Our target is a Secretin/TonB short N-terminal domain-containing protein from a Deltaproteobacteria bacterium.

Here is its sequence: MLPLALLTTFLAAPPSKTVSLELVDAPITHALTLIAEVGDLQLVMGDDVKGTVTVSLVDVAWEDAFNAVLLTHGLVAVPVGELTVVKPAS

And here is the starting nanobody, numbered sequentially along the chain: QVQLQESGGGLVQAGDSLRLSCAASGRTDNIQFMGWFRQAPGKEREFVAASGEFTLYADSVKGRFTISRNNAKNTVYLQMNSLKPEDTAVYYCVALTAEGSPTKRRRGVKYYWGQGTQVTVSS

Computed backbone of the complex, before any changes:
């Protein structure tokens, strides 16, 4: 009986990088910057991006964390070339 | 490409409860979060609650409001207990969608809004 080893390794697509954060009344620009570093984003934010955020996240996809912080303050992210511009939603 | 239909608003007295509903239709596969904003007369629209991979609440409603979601129906609910006059506002359902596939350089979001439902809490 000839053994035939099946060498096919099933690889799922890599999962998104995750982030864990515990922030209490942190400046929203600080929160966004921390998460953007995980996602390798180059952020640009004007002085109209203000406020604080309180959030407790454990092993959350960085995209979900980023979008959640945007949502709590009605912000959008717009790609402009290699940059990601964060501004209030109209 | 996402349509939102709210229901459940009304006039109540302080201490009462209301339950808001919002059903999403159209292209719902890219919705990351569904939730609620509100706008009182003469004030800016403010975040209330959202549900997605996890749940978020504004500090002003924590412990009184509960958001829940029926994914099979693409419907989000806001149970509002212990209502106060300062909760008086037009409540807007919101859906937050991600633009295309995520890349490290491209993270866009898009908001879809319902028509709004009036909640009035009298003292």
């Amino acid at each position: 009986m000839l053994p035939l080893a099946l060498l096919t390794t099933f690889l799922a697509a890599p999962p998104s990088k995750t982030v864990s954060l515990e922030l209490v009344d942190a400046p929203i620009t600080h929160a966004l910057t921390l998460i953007a570093e995980v996602g390798d984003l180059q952020l640009v934010m004007g002085d109209d991006v203000k406020g604080t955020v309180t959030v407790s996240l454990v092993d959350v996809a960085w995209e979900d964390a980023f979008n959640a912080v945007l949502l709590t303050h009605g912000l959008v992210a717009v790609p402009v070339g290699e940059l990601t511009v964060v501004k209030p939603a109209s | 490409q996402v349509q939102l239909q709210e229901s459940g608003g009304g006039l109540v007295q302080a201490g009462d409860s209301l339950r808001l509903s919002c059903a999403a239709s159209g292209r719902t596969d890219n919705i990351q979060f569904m939730g609620w904003f509100r706008q009182a007369p003469g004030k800016e629209r403010e975040f209330v609650a959202a549900s997605g991979e996890f749940t978020l609440y504004a500090d002003s409603v924590k412990g009184r409001f509960t958001i829940s979601r029926n994914n099979a129906k693409n419907t989000v609910y806001l149970q509002m207990n212990s209502l106060k006059p300062e909760d008086t506002a037009v409540y807007y359902c919101v859906a937050l969608t991600a633009e295309g596939s995520p890349t490290k350089r491209r993270r866009g979001v898009k908001y879809y809004w319902g028509q709004g439902t009036q909640v009035t809490v009298s003292s």

All the structures and binding effects we discuss are model predictions, and experiments might show something different.

We begin with T103L, under which the predicted interface becomes neither stronger nor weaker. The binder's Thr103, in CDR3, has no lasting contact with the target, whereas leucine reaches the target's Ala13. Alanine offers little surface to bury, which may be why the new contact counts for so little. The starting design remains our best so far, the incumbent.

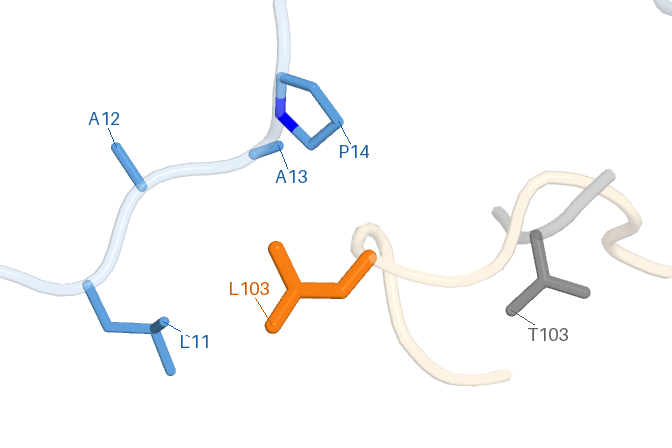
T103L near target Leu11, Ala12, Ala13 and Pro14, with the old binder laid onto the new pose, the old side chain gray, the new one orange and target residues blue. Here and below, any dashes link polar atoms that lie close in one sampled model; the text follows the consensus of the predictions, so the two can differ.

Next comes L56S, and relative to the incumbent, predicted binding deteriorates sharply. The binder's Leu56, in CDR2, rests against Ala68 on a target helix. With serine, the model cannot place the binder reliably. A small polar side chain probably leaves this nonpolar spot poorly covered, and we keep leucine.

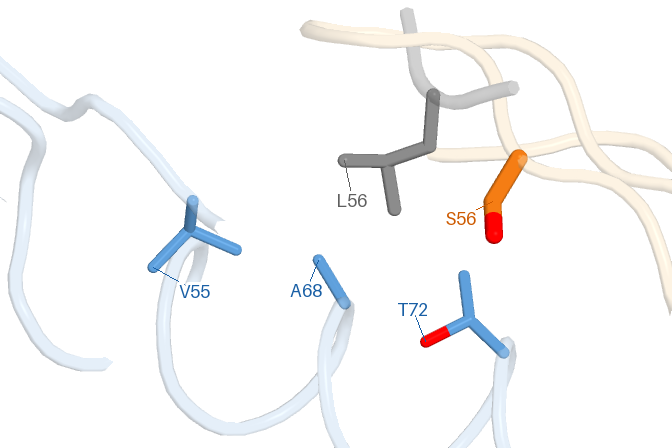
L56S beside target Val55, Ala68 and Thr72.

With R106I, the binder is predicted to grip the target better. Arg106, in CDR3, lies against the target's Pro79. Isoleucine settles somewhere else, among the target's Leu41, Trp62, Glu63 and Phe66. Look at those neighbors: they are mostly hydrophobic, so a branched hydrocarbon plausibly suits them better than a long, charged side chain. Although the binder's Leu96 loses its contact with target Leu71, this design becomes the incumbent.

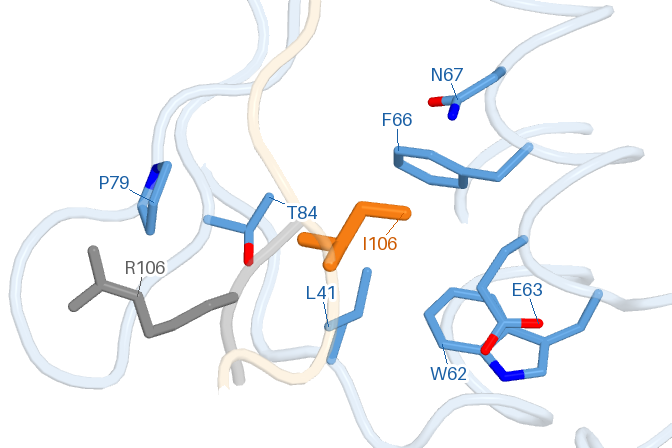
R106I with target Leu41, Trp62, Glu63, Phe66 and Pro79.

The model says F54W greatly weakens the interface. The binder's Phe54, in CDR2, nestles among the target's Leu57, Val60, Asp64 and Ala68, and with tryptophan no trustworthy arrangement emerges. Both residues are aromatic, but the site may be particular about the size and shape of the ring. Phenylalanine stays.

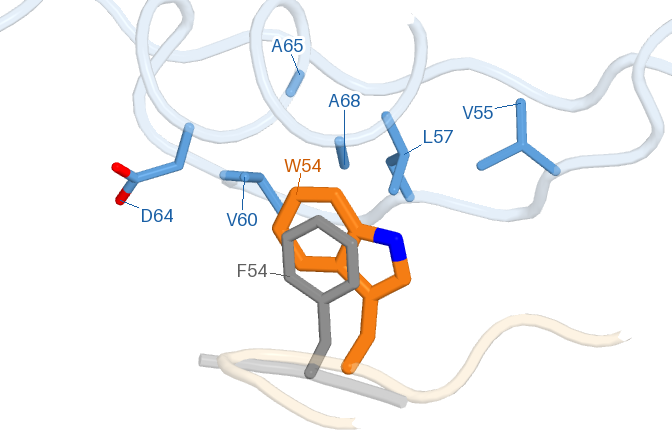
F54W among target Leu57, Val60, Asp64 and Ala68.

Under V109A, the interface is expected to become stronger. Val109, in CDR3, presses on the target's Val76, while alanine only brushes that residue and target Asn67. The gains appear elsewhere in the loop. The binder's Pro102 now lies against target Trp62 and Glu63, and the backbone of the binder's Arg105 forms a hydrogen bond with target Asn67. Trimming one side chain seems to let its neighbors settle closer. We carry Ala109 forward along with Ile106.

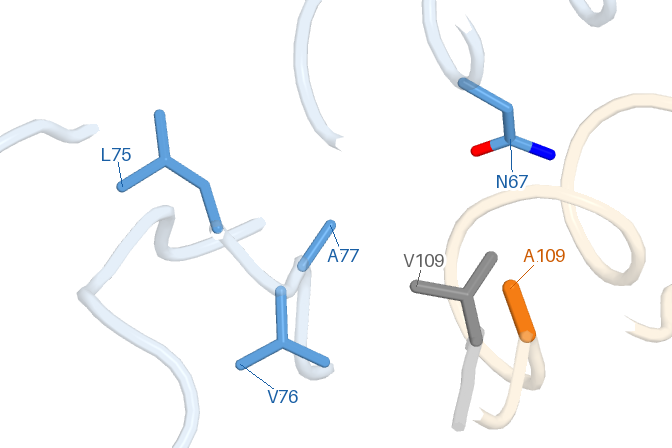
V109A near target Asn67, Leu75, Val76 and Ala77.

For G100Y, computed binding falls far below the incumbent's. Gly100, in CDR3, has no regular partner on the target. Tyrosine leans on the target's Glu63 and hydrogen bonds to its Asn67, but the binder's Pro102 comes away from target Trp62 and Glu63. The binder's Glu53 also approaches the like-charged target Asp64, while a similar pairing between binder Asp59 and target Asp25 disappears. The loop may need glycine's small size or flexibility more than these new contacts, and the replacement is dropped.

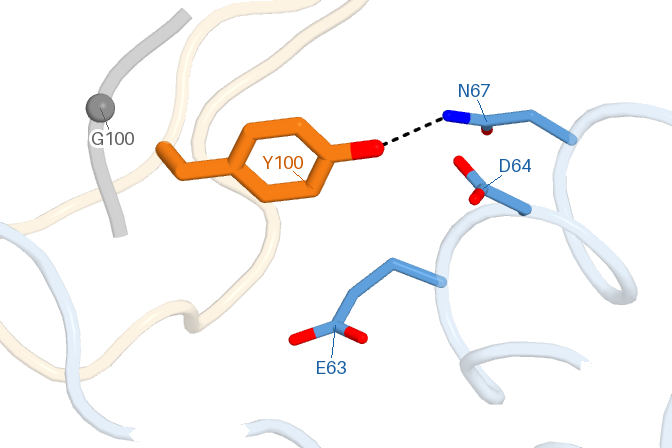
G100Y with target Glu63, Asp64 and Asn67.

With E53H, the modelled binder grips the target far worse. Glu53, in CDR2, only grazes the target's Asp64, and you might expect that removing one of two neighboring negative charges would help. Yet with histidine the model finds no convincing way to seat the binder. The contacts do not explain this, and the incumbent stands.

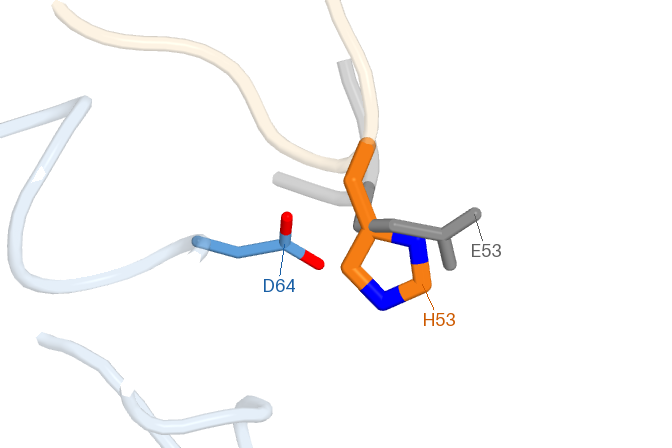
E53H beside target Asp64.

Now take F54H and A109Y together, which the model says severely weaken the interface. The binder's position becomes uncertain, so we can reason only from the old contacts. Histidine puts a more polar ring where the binder's Phe54 meets target Leu57, Val60, Asp64 and Ala68. Tyrosine adds bulk where the binder's Ala109 skims target Asn67 and Val76. Either could be responsible, and neither is kept.

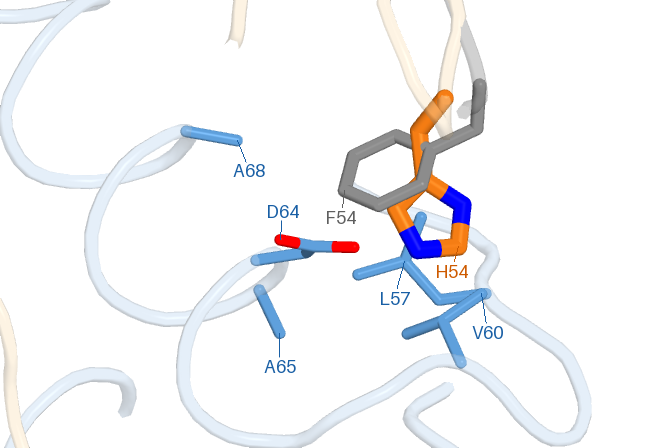
F54H near target Leu57, Val60, Asp64 and Ala68, with the variant laid onto the earlier design's pose.

Under I106T, the predicted interface becomes much weaker. The binder's Ile106 fits against target Leu41, Trp62, Glu63 and Phe66, whereas threonine hardly reaches Leu41 and Trp62. The binder's Pro102 also loses target Trp62, and its Arg107 loses a hydrogen bond to the backbone of target Gly81. Threonine is branched like isoleucine but shorter and polar, which suggests that this patch needs hydrophobic bulk. We keep isoleucine.

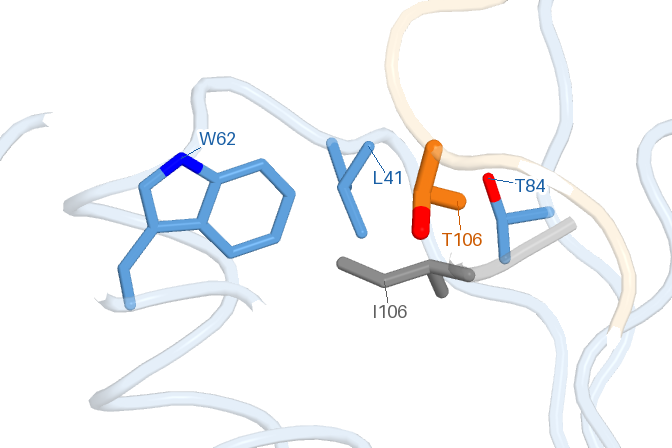
I106T near target Leu41, Trp62 and Thr84, with the old binder laid onto the new pose.

The next design pairs L56F with T103S, and against the incumbent, predicted binding deteriorates badly. In the incumbent, binder Leu56 touches target Ala68, and binder Thr103 now just skirts target Leu41 and Trp62. The variant gives no dependable pose. An aromatic ring may be too bulky at position 56, but we cannot separate that from the serine's effect. Both replacements are discarded.

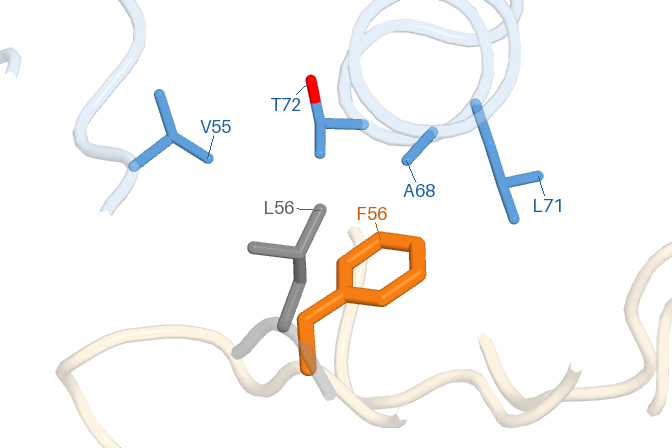
L56F among target Val55, Ala68, Leu71 and Thr72.

With E53V, the binder's expected grip is far worse. Again a replacement removes the binder's glutamate from the edge of target Asp64, and again the model cannot settle on a complex. Histidine and valine are very different, so perhaps glutamate helps shape CDR2, although its faint contact gives us no evidence of that. Glu53 stays.

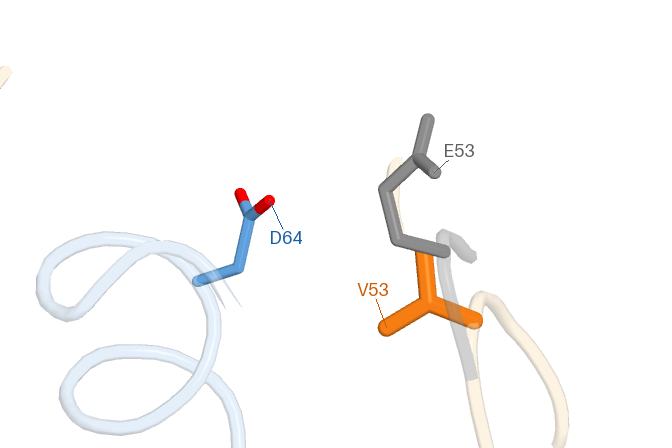
E53V beside target Asp64.

According to the model, Y111F weakens the interface a great deal. Tyr111, in CDR3, lies along the target's Leu71, Gly74 and Leu75 and hydrogen bonds to the backbone of that Leu75. Phenylalanine lacks only the hydroxyl, yet it leaves the binder's placement in doubt. One reading is that a large ring here needs the hydroxyl to anchor it. The incumbent is unchanged.

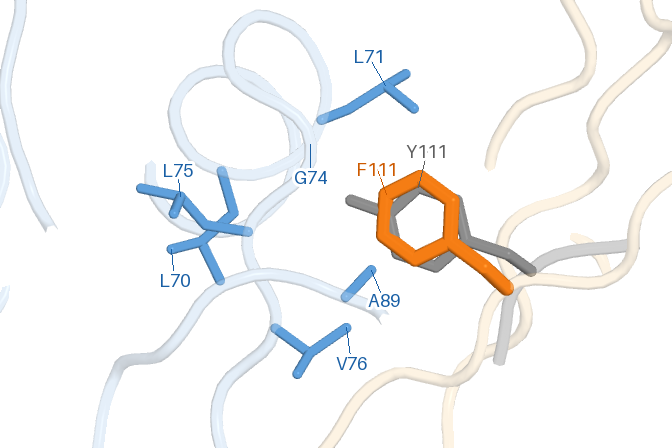
Y111F with target Leu71, Gly74, Leu75 and Val76.

Under L56I and Y111I together, the computed interface becomes stronger. The binder's residue 56 shifts its contact from target Ala68 to Thr72, a turn along the helix. The binder's Ile111 only lightly touches target Leu71, Leu75 and Val76, and the tyrosine's hydrogen bond is gone, so that bond is dispensable in this setting. Meanwhile binder Leu96 regains target Leu71 and binder Arg107 meets target Thr84, although binder Glu53 sits close to the like charge of target Asp64. The surfaces may simply nest better, but we cannot credit either replacement alone. Both enter the incumbent.

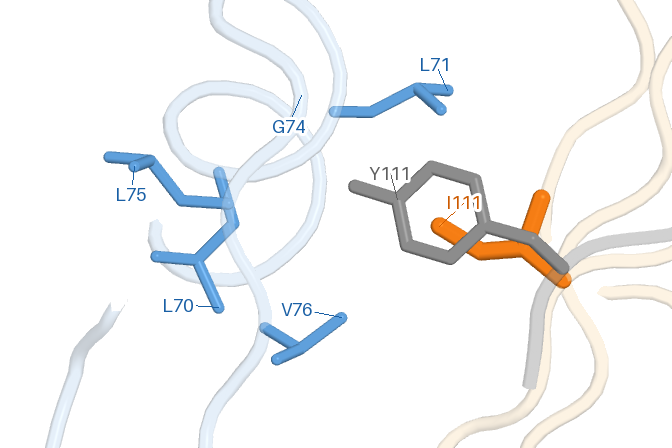
Y111I with target Leu71, Gly74, Leu75 and Val76.

Turning to R105K, predicted binding deteriorates relative to the incumbent. Arg105, in CDR3, rests on the target's Glu63 while its backbone hydrogen bonds to target Asn67. Lysine instead bonds to the backbone of target Asp40 and lies against target Leu41. Binder Ile111 picks up target Ala89, but binder Gln32 no longer presses on target Asn67, and binder Pro102 leaves target Trp62 and Glu63. Despite having the same charge, lysine seems to draw the loop away from the helix. Arginine is retained.

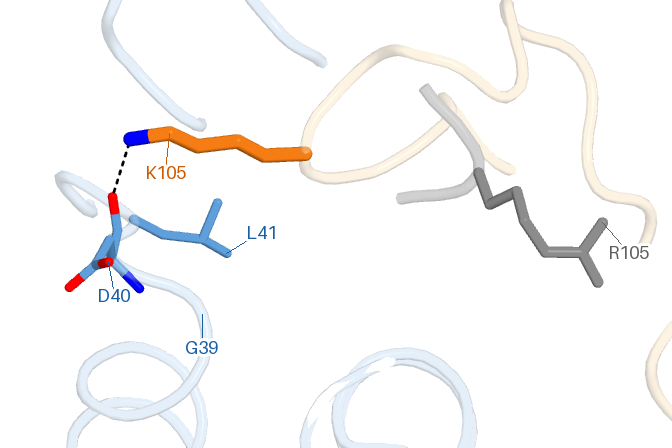
R105K near target Gly39, Asp40 and Leu41, with the old binder laid onto the new pose.

With G100Y, now made on the current incumbent, the binder is predicted to grip far worse. Where glycine has no steady partner, tyrosine again contacts target Glu63 and hydrogen bonds to target Asn67. This time the pose shifts, binder Pro102 loses target Trp62 and Glu63, and the backbone bond from binder Arg105 to target Asn67 breaks. In both backgrounds tyrosine appears to displace more useful contacts than it brings, so glycine stays.

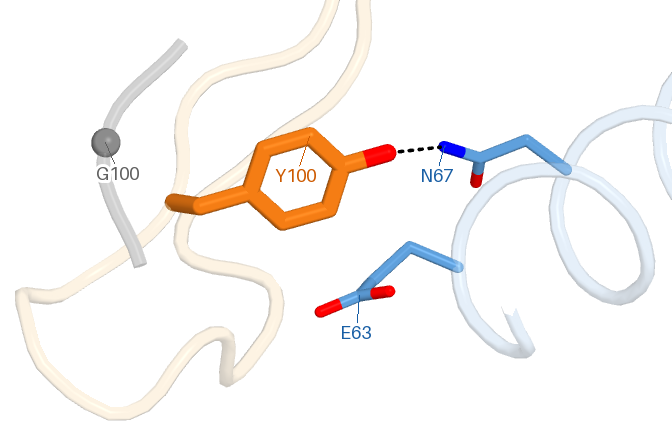
G100Y with target Glu63 and Asn67.

For A98S combined with R105K, the model says the interface weakens. Ala98, in CDR3, grazes the target's Asn67, and serine makes no consistent contact. The binder's Lys105 again trades target Glu63 and Asn67 for the backbone of target Asp40 and its neighbor Leu41, and binder Pro102 again lets go of the helix. This resembles lysine alone, with no sign that serine rescues it. Neither is carried forward.

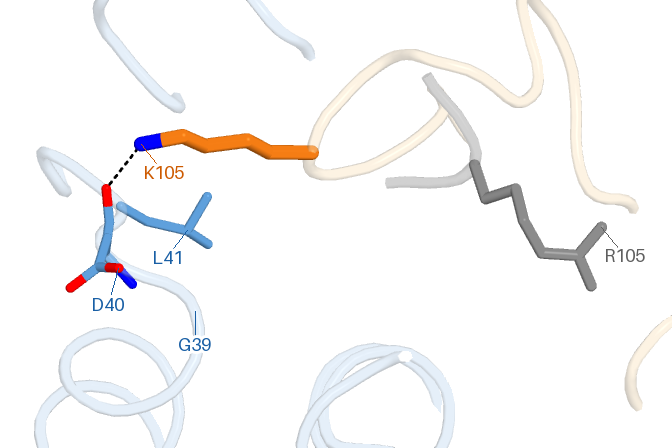
R105K in the paired design near target Gly39, Asp40 and Leu41, with the old binder laid onto the new pose.

Under G108V, the modelled interface becomes much weaker. Neither glycine nor valine at this CDR3 position makes a lasting contact with the target. Even so, binder Pro102 loses target Trp62 and Glu63, and binder Arg105 loses its backbone bond to target Asn67. Glycine can adopt backbone angles that valine resists, so the likely cause is a change in loop shape. We keep the incumbent.

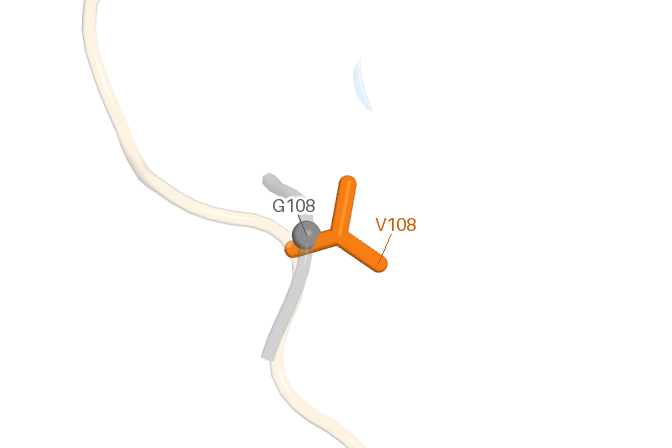
G108V, with no target residue close enough to be drawn.

The best design overall therefore carries L56I, R106I, V109A and Y111I. It is predicted to bind far better than the starting nanobody, and the model is confident of its interface.

Here is its sequence: QVQLQESGGGLVQAGDSLRLSCAASGRTDNIQFMGWFRQAPGKEREFVAASGEFTIYADSVKGRFTISRNNAKNTVYLQMNSLKPEDTAVYYCVALTAEGSPTKRIRGAKIYWGQGTQVTVSS

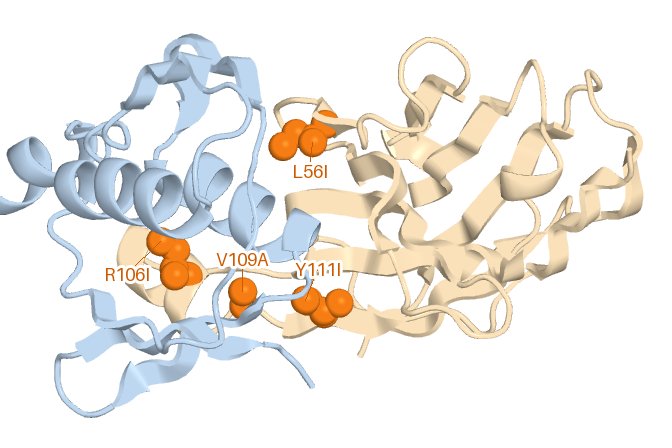
The whole final complex, with the target pale blue, the binder pale orange and the side chains that differ from the start as orange spheres.

So what does this target want? The predictions favor well-fitted hydrophobic side chains around its helix from Trp62 to Thr72. On the binder, that means isoleucine at 106 for the target's Leu41, Trp62 and Phe66, and phenylalanine at 54 for its Leu57, Val60 and Ala68. Isoleucines at binder positions 56 and 111 are favored as a pair. The binder's Phe33, Phe37, Phe47 and Leu96 also line the helix, and its Gln32 hydrogen bonds to target Asp64 and Asn67, though these positions go untested.

The predictions also favor a CDR3 that holds Pro102 and the Arg105 backbone against that helix, with a small alanine at 109, glycines at 100 and 108, and arginine itself at 105. They favor keeping the binder's Glu53 over histidine or valine, despite the like charge nearby. They argue against tryptophan at 54, small polar residues at 56 or 106, phenylalanine at 111, and new contacts that come at the expense of the loop's hold on the helix.